# A two-helix minibinder against a DUF416 family protein

The binder covers a mostly helical surface of a DUF416 family protein from Gammaproteobacteria, where hydrophobic and charged side chains lie beside a short loop.

Target sequence: MLQNPIHLRLERLASWQHVTFMACLCERMYPNYAVFCQQTGFGDGQIYRRILDLIWETLTVKDAKVNFDSQLEKFEEAIPSADDFDLYGVYPAIDACVALSHRTSTACSSVSQ

Starting binder: MSEERRRRLEELEKYQKEGSKAALKRFDEFIKNRGPDEEVKEEAKELRDLIIDAFKLMDERYFGQ

Modelled complex:
Amino acid sequence: MLQNPIHLRLERLASWQHVTFMACLCERMYPNYAVFCQQTGFGDGQIYRRILDLIWETLTVKDAKVNFDSQLEKFEEAIPSADDFDLYGVYPAIDACVALSHRTSTACSSVSQ
Amino acid sequence: MSEERRRRLEELEKYQKEGSKAALKRFDEFIKNRGPDEEVKEEAKELRDLIIDAFKLMDERYFGQ
């Protein structure tokens, strides 16, 4: 059962560790989204990269004040729908987008508070 | 399974390997900037192992049965 130890280990993380973990997942998934954008002309790999860099800034700069709201609004329009695309790459791209959206929401709520 | 689908899965695997390397490099740079404290290094090892285990789980989702 590969999932059980990871979930328990995640629950024990401090807030900064949890955000770091999710940032690494997004870093891993970023090429999937970037390639999808390049292949289809849909989406915006640069906005994904920028949001991810902002997340790293919240982790590295003491008292960083980062506004995610305008970037998240633009990003929501850049998320592909599986119904609109007939290629295998759309599913990893959607996974990358979901990870970024959930983590930026969590980071904004947890860290900025 | 068609040969074209197999090749596309192999390309996705290459991108995932590159993404994992970039993520761990960025993680290592982040920890280095956080300081040389021995306690931070030990916590970072455990967090790094967790990240690697999560990457393995993602690989099974995309490429395993």

Every structure and binding verdict here comes from computation, not experiment. Each trial modifies the incumbent, the best design so far, and is compared with it. Changes are always to the binder and arrive in groups, so individual explanations are inferences.

## Around the target's R28

Problem: Is R8E+E18I+M58Q neutral as far as predicted binding goes?

Solution: No, it is predicted to be beneficial. On helix 2, binder Q58 hydrogen-bonds to target R28, which methionine only packed against, and still touches target M29. On helix 1, binder E8 gains contact with target Y88, while I18 makes no steady contact. Either new interaction may help, and all three changes enter the incumbent.

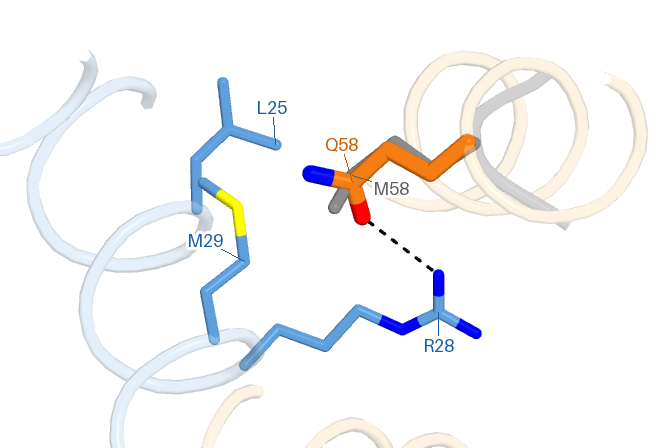
M58Q beside target L25, R28 and M29, with the old side chain gray, the new one orange and target residues blue. Dashes in these pictures mark polar contacts in a single prediction; the description keeps to bonds found in a majority of the models.

Problem: Might you tell me whether E8L+A23R+D49L is predicted to make a weaker binder?

Solution: Yes, a much weaker one is predicted. Binder A23 sits against target C24, E27 and R28. Arginine reaches the E27 backbone but loses C24, and probably puts too much bulk and positive charge beside R28. Binder L8 still meets target Y88, and position 49 stays marginal.

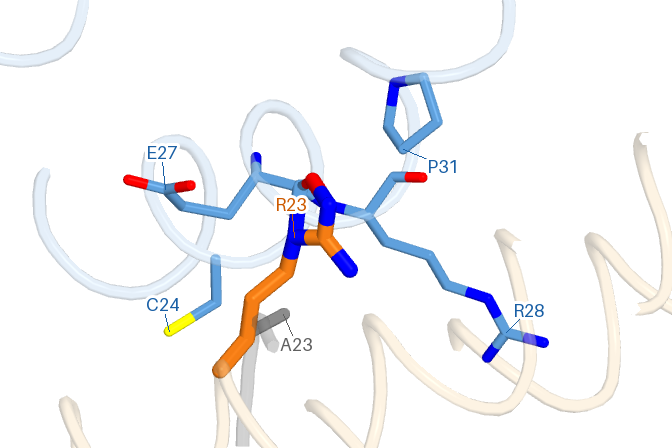
A23R with target C24, E27, R28 and P31.

Problem: What is the likely effect of L9W+E11H+F30Y?

Solution: Likely a loss in binding, the model predicts. Binder W9 keeps target Y88, Y30 keeps phenylalanine's partners, including target W16 and L59, and position 11 still has no steady partner. The contacts do not explain the loss.

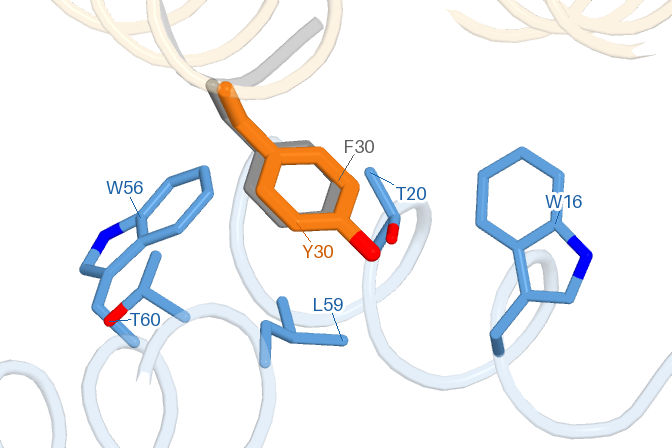
F30Y among target W16, T20, W56, L59 and T60.

Problem: Does Y15M+I51M+D53E+D59E improve or worsen predicted binding?

Solution: It is predicted to worsen it. Both methionines keep their predecessors' partners, and both glutamates preserve salt bridges, to target R9 and R28. However, binder Q16 loses its hydrogen bond to target N32, and binder F55 leaves target C24. More flexible side chains may hold the interface less precisely.

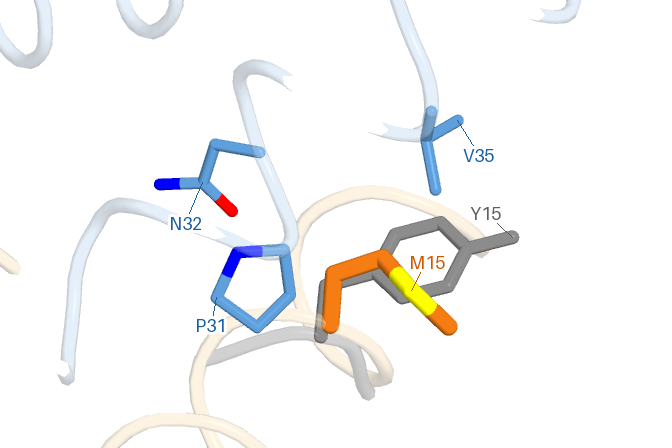
Y15M near target P31, N32 and V35.

## The target's T20 to C24 patch and its edges

Problem: Would R26N+E43L+I51M leave computed binding unchanged?

Solution: No, the model finds it detrimental. Binder N26 escapes the like charge of target R49 but reduces a salt bridge with target E27 to a hydrogen bond. Position 43 stays peripheral. As before, M51 coincides with binder F55 losing target C24, hinting that methionine disturbs its neighbor.

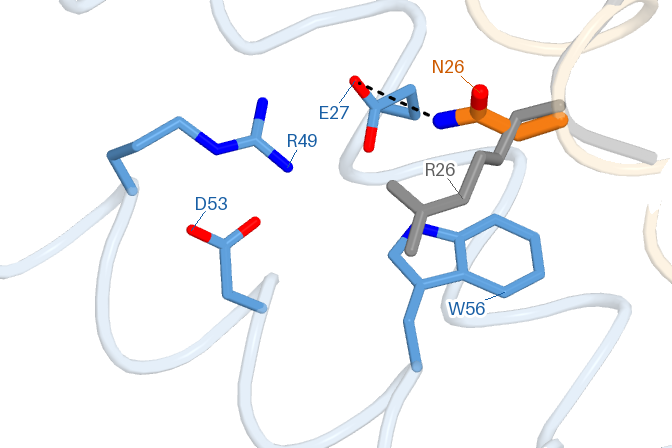
R26N with target E27, R49, D53 and W56.

Problem: I wonder, is E43R+L47K+I51G+Y62G expected to weaken the binder?

Solution: Yes, greatly, by prediction. Binder G51 gives up packing on target F21 and C24, and G62 loses target P92 and D95. Binder K47 leaves target L13 and Q17 for W16 and the L59 backbone, while R43 has no steady partner. Stripping away so much nonpolar contact is a plausible cause, and glycine also destabilizes helices.

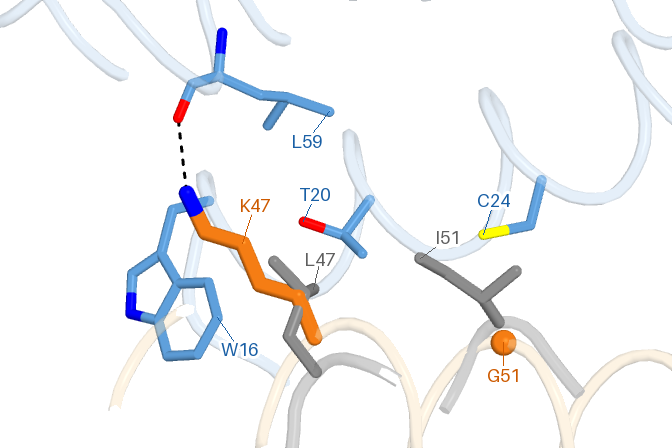
L47K and I51G near target W16, T20, C24 and L59, with the old binder laid onto the new pose.

Problem: What should we expect from L12W+F27Y+L47E+Q58L?

Solution: The model predicts weaker binding. Binder E47 gains hydrogen bonds to target T20 and the F21 backbone, but these may not repay moving a charge out of water beside target L13. Binder L58 cannot hydrogen-bond to target R28. W12 broadens the binder's contact and Y27 keeps its partners, without rescuing the design.

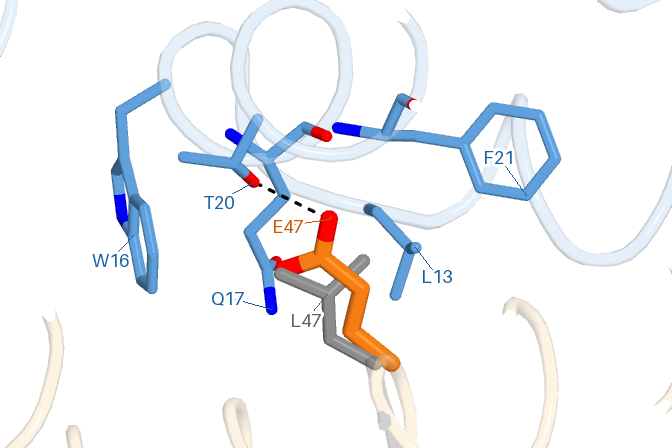
L47E among target L13, W16, Q17, T20 and F21.

## The target's loop and first helices

Problem: Can you tell me whether E4R+R34K+L50V+F55W helps or harms predicted binding?

Solution: It is predicted to help. Binder E4 has no steady partner, whereas R4 forms a salt bridge and a backbone hydrogen bond with target D86 in the loop, a natural charge match. Binder K34 keeps target W16, V50 sheds target L13, and W55 keeps target C24 and R28 but loses L25. Binder E11 also gains a hydrogen bond to target Q39. All four changes join the incumbent.

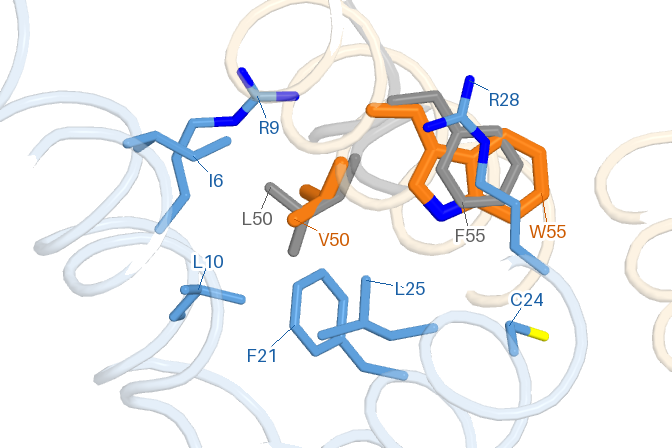
L50V and F55W with target I6, R9, L10, F21, C24, L25 and R28.

Problem: Is R4E+S20A+I31V+D59E a neutral change?

Solution: No, it is computed to be highly detrimental. Binder E4 abandons target D86, as expected for two acids. Binder A20 lacks the hydroxyl that bonded to target R28, and the shorter V31 no longer reaches target W16. Binder E59 keeps its salt bridge, so the three lost interactions are the more evident suspects.

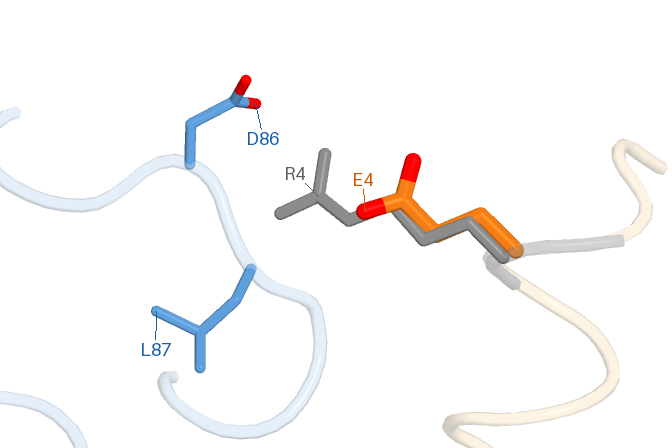
R4E near target D86 and L87.

Problem: Could you say whether L9V+Y15F+I31K+L47M is predicted to give a weaker binder?

Solution: Yes, far weaker in the prediction. Binder K31 and M47 both lose target W16, and M47 also leaves target L13 while gaining F21. Binder F15 drops target N32, though V9 keeps target Y88. Uncovering the large tryptophan ring may be costly.

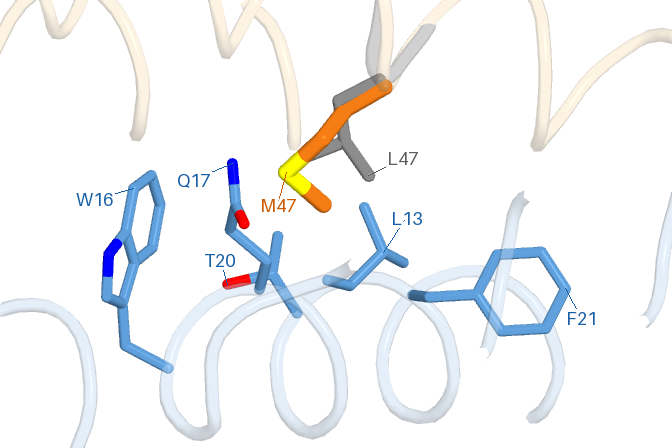
L47M with target L13, W16, Q17, T20 and F21.

Problem: What is R5K+Q16K+L47R likely to do?

Solution: It is predicted to cause a large loss in binding. Binder K16 gives up the hydrogen bond to target N32 and places a positive charge near target R28. Binder R47 loses target L13 and T20, and K5 only grazes target Y88. Repulsion and poorer packing probably combine.

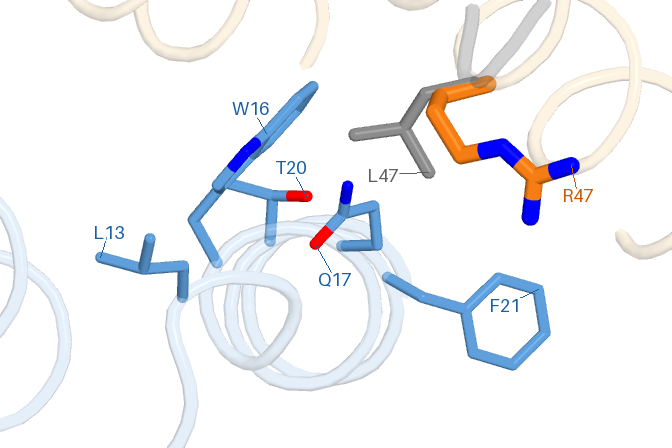
L47R near target L13, W16, Q17, T20 and F21.

Problem: Can you tell me whether L9I+E11D+L47Y improves or worsens predicted binding to the target?

Solution: It is predicted to worsen it greatly. Binder Y47 hydrogen-bonds to the backbone of target Q17 and F21 but loses W16 and T20, suggesting that the ring fits differently from leucine. The shorter binder D11 loses its bond to target Q39, while I9 stays on target Y88.

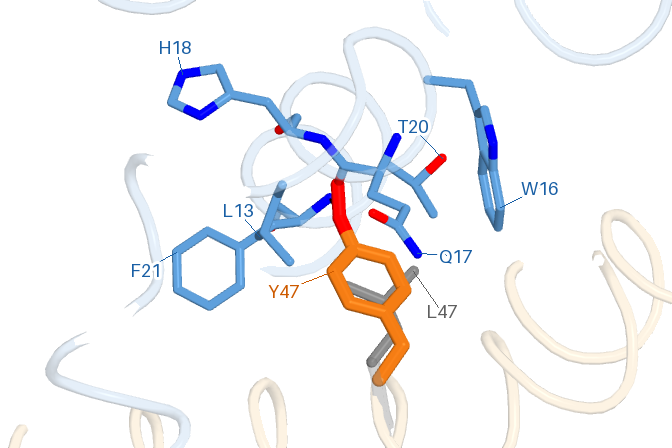
L47Y with target L13, W16, Q17, T20 and F21.

## The rims of the site

Problem: Is E8M+L9F+Q16L neutral for modelled binding?

Solution: Yes, it is predicted to be about neutral, and the incumbent stays. Binder M8 loses a hydrogen bond to the target Y88 backbone, F9 leaves Y88, and L16 keeps target R28 but not N32. Even binder R4 lets go of target D86. The contacts do not explain this tolerance, but it warns against treating these bonds as essential.

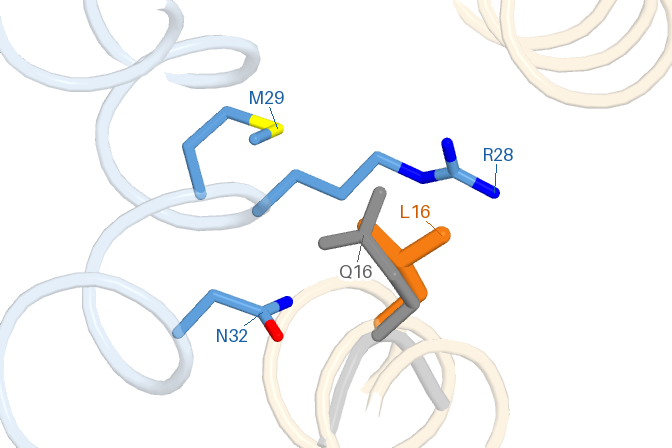
Q16L beside target R28, M29 and N32.

Problem: I was wondering whether L9M+I18V+R61E is expected to weaken the binder.

Solution: Not weaker, just equivalent in the prediction, so it is not adopted. Binder M9 packs on target Y88 as leucine does. Positions 18 and 61 hardly engage the target, which may be why even a charge reversal passes unnoticed.

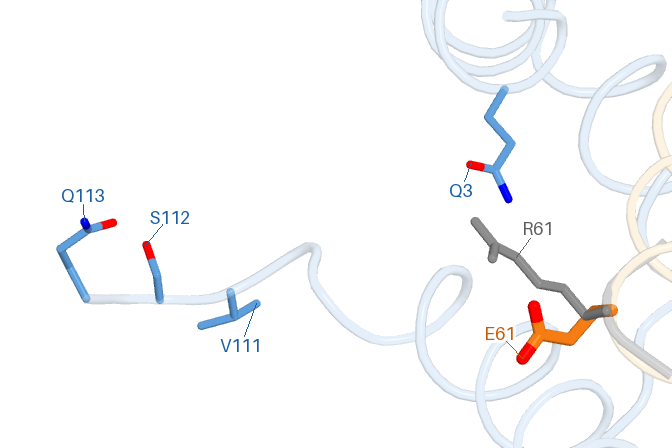
R61E with target Q3, V111, S112 and Q113.

Problem: What is the probable effect of L9T+V50I+L57I+Y62H?

Solution: A predicted loss in binding. Binder I50 adds target L13, I57 keeps target I6, and H62 retains target P92 and D95. Binder T9, however, scarcely reaches target Y88, and binder L47 loses target W16. Added beta-branching at positions 9 and 57 might also strain the helices, though the contacts give no clear culprit.

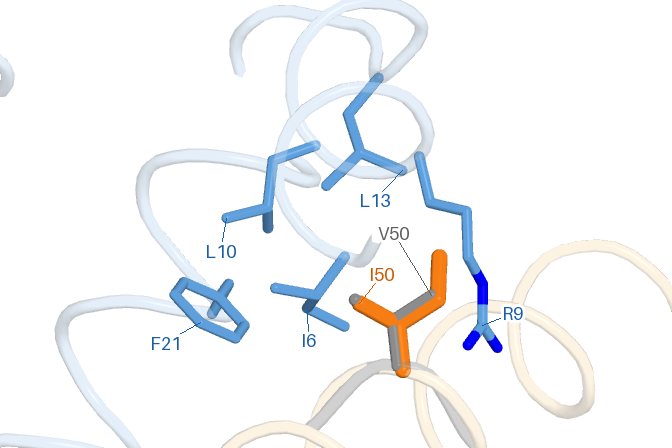
V50I among target I6, R9, L10, L13 and F21.

## Across the middle of the site

Problem: Does L9N+G19E+A23R+R26I strengthen or weaken predicted binding?

Solution: It is predicted to weaken it sharply. The model cannot place the binder reliably, so the new contacts are unknown. Binder G19 and A23 are small residues facing target E27 and R28, and enlarging both may keep the helix from settling. Binder I26 also removes the charge that paired with target D53.

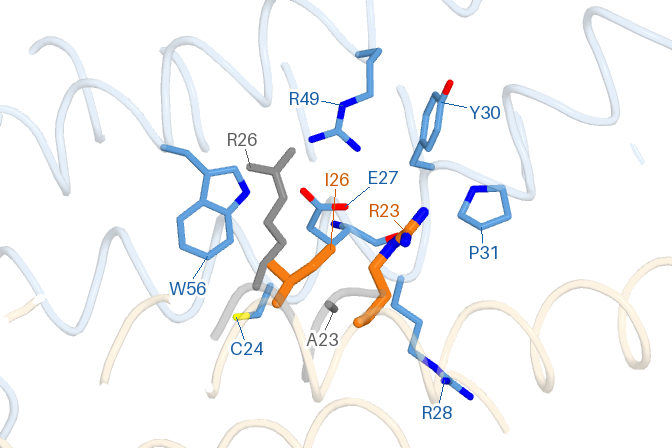
A23R and R26I with target C24, E27, R28, R49 and W56.

Problem: Is R5E+E11M+F30H+I51L without effect on computed binding?

Solution: Yes, roughly neutral by computation, and the incumbent stands. Binder H30 loses target W16 but hydrogen-bonds to target T20, while binder E43 picks up W16, perhaps compensating. Binder L51 keeps target F21 and C24, E5 keeps target Y88, and M11 gives up target Q39.

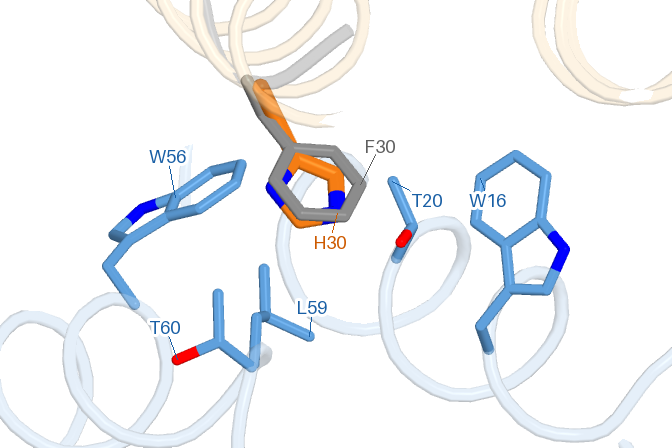
F30H near target W16, T20, W56, L59 and T60.

Problem: Would you tell me if Q16T+V40L+V50I+R61K is predicted to make a weaker binder?

Solution: Not weaker; the predicted binding is similar, and the changes are set aside. Binder T16 preserves glutamine's contacts, L40 reaches target W16, K61 forms a salt bridge with target D95, and I50 trades target I6 for L13. Small losses elsewhere, including binder L47's contact with target L13, may offset the gains.

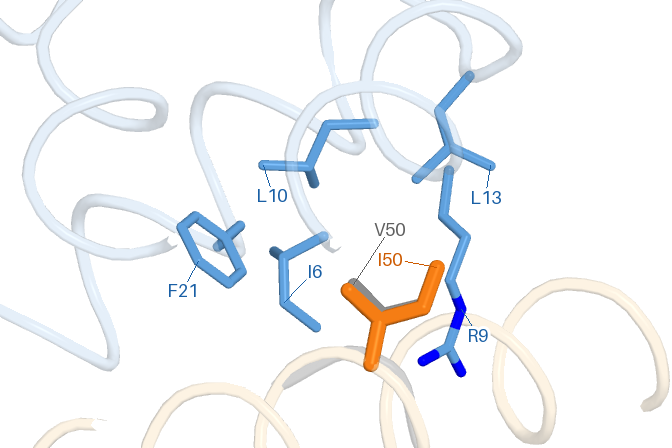
V50I with target I6, R9, L10, L13 and F21.

Problem: What is the likely result of S20Q+W55Y+Q58F+R61S?

Solution: It is predicted to give weaker binding. Binder Q20 still bonds to target R28, Y55 adds target L25 and a bond to the C24 backbone, and S61 remains unengaged. Binder F58 trades its hydrogen bond to target R28 for packing on L25, and two bonds to target N32 vanish. As with L58, a nonpolar side chain may suit this spot less well.

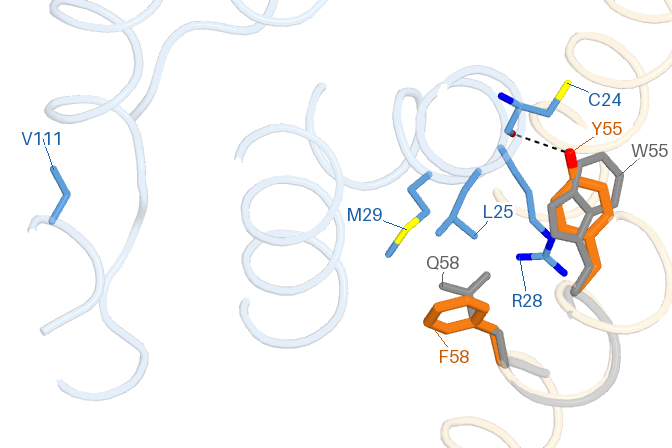
W55Y and Q58F with target C24, L25, R28 and M29.

## What this target wants

The best design comes from the eighth trial and carries E4R+R8E+E18I+R34K+L50V+F55W+M58Q. It is predicted to bind far better than the start, with a confidently modelled interface.

Final binder: MSERRRRELEELEKYQKIGSKAALKRFDEFIKNKGPDEEVKEEAKELRDVIIDAWKLQDERYFGQ

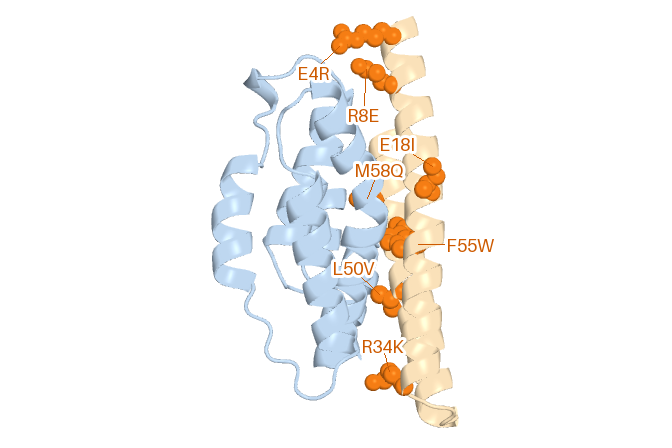
The final complex, with the target pale blue, the binder pale orange and side chains that differ from the start as orange spheres.

The predictions favor a hydrophobic core, with binder F27, F30, I31, L47, V50, I51 and W55 covering the target from I6 to C24. Every design replacing L47 fares worse, though always alongside other changes. Position 51 appears to accept isoleucine or leucine, and position 30 tolerates histidine.

Around target R28, they favor polar partners at binder S20, Q58 and D59, with a small residue at 23. At the edges, the preferred design pairs binder R4 with target D86, binder R26 with target D53, binder D53 with target R9, and binder Y62 with target P92 and D95. Binder positions 18 and 61 look permissive.

The predictions argue against arginine at binder position 23, lysine at 16, charged or aromatic residues at 47, and methionine or glycine at 51. They also suggest keeping target W16 covered, and they show that extra hydrogen bonds need not make up for disturbed packing.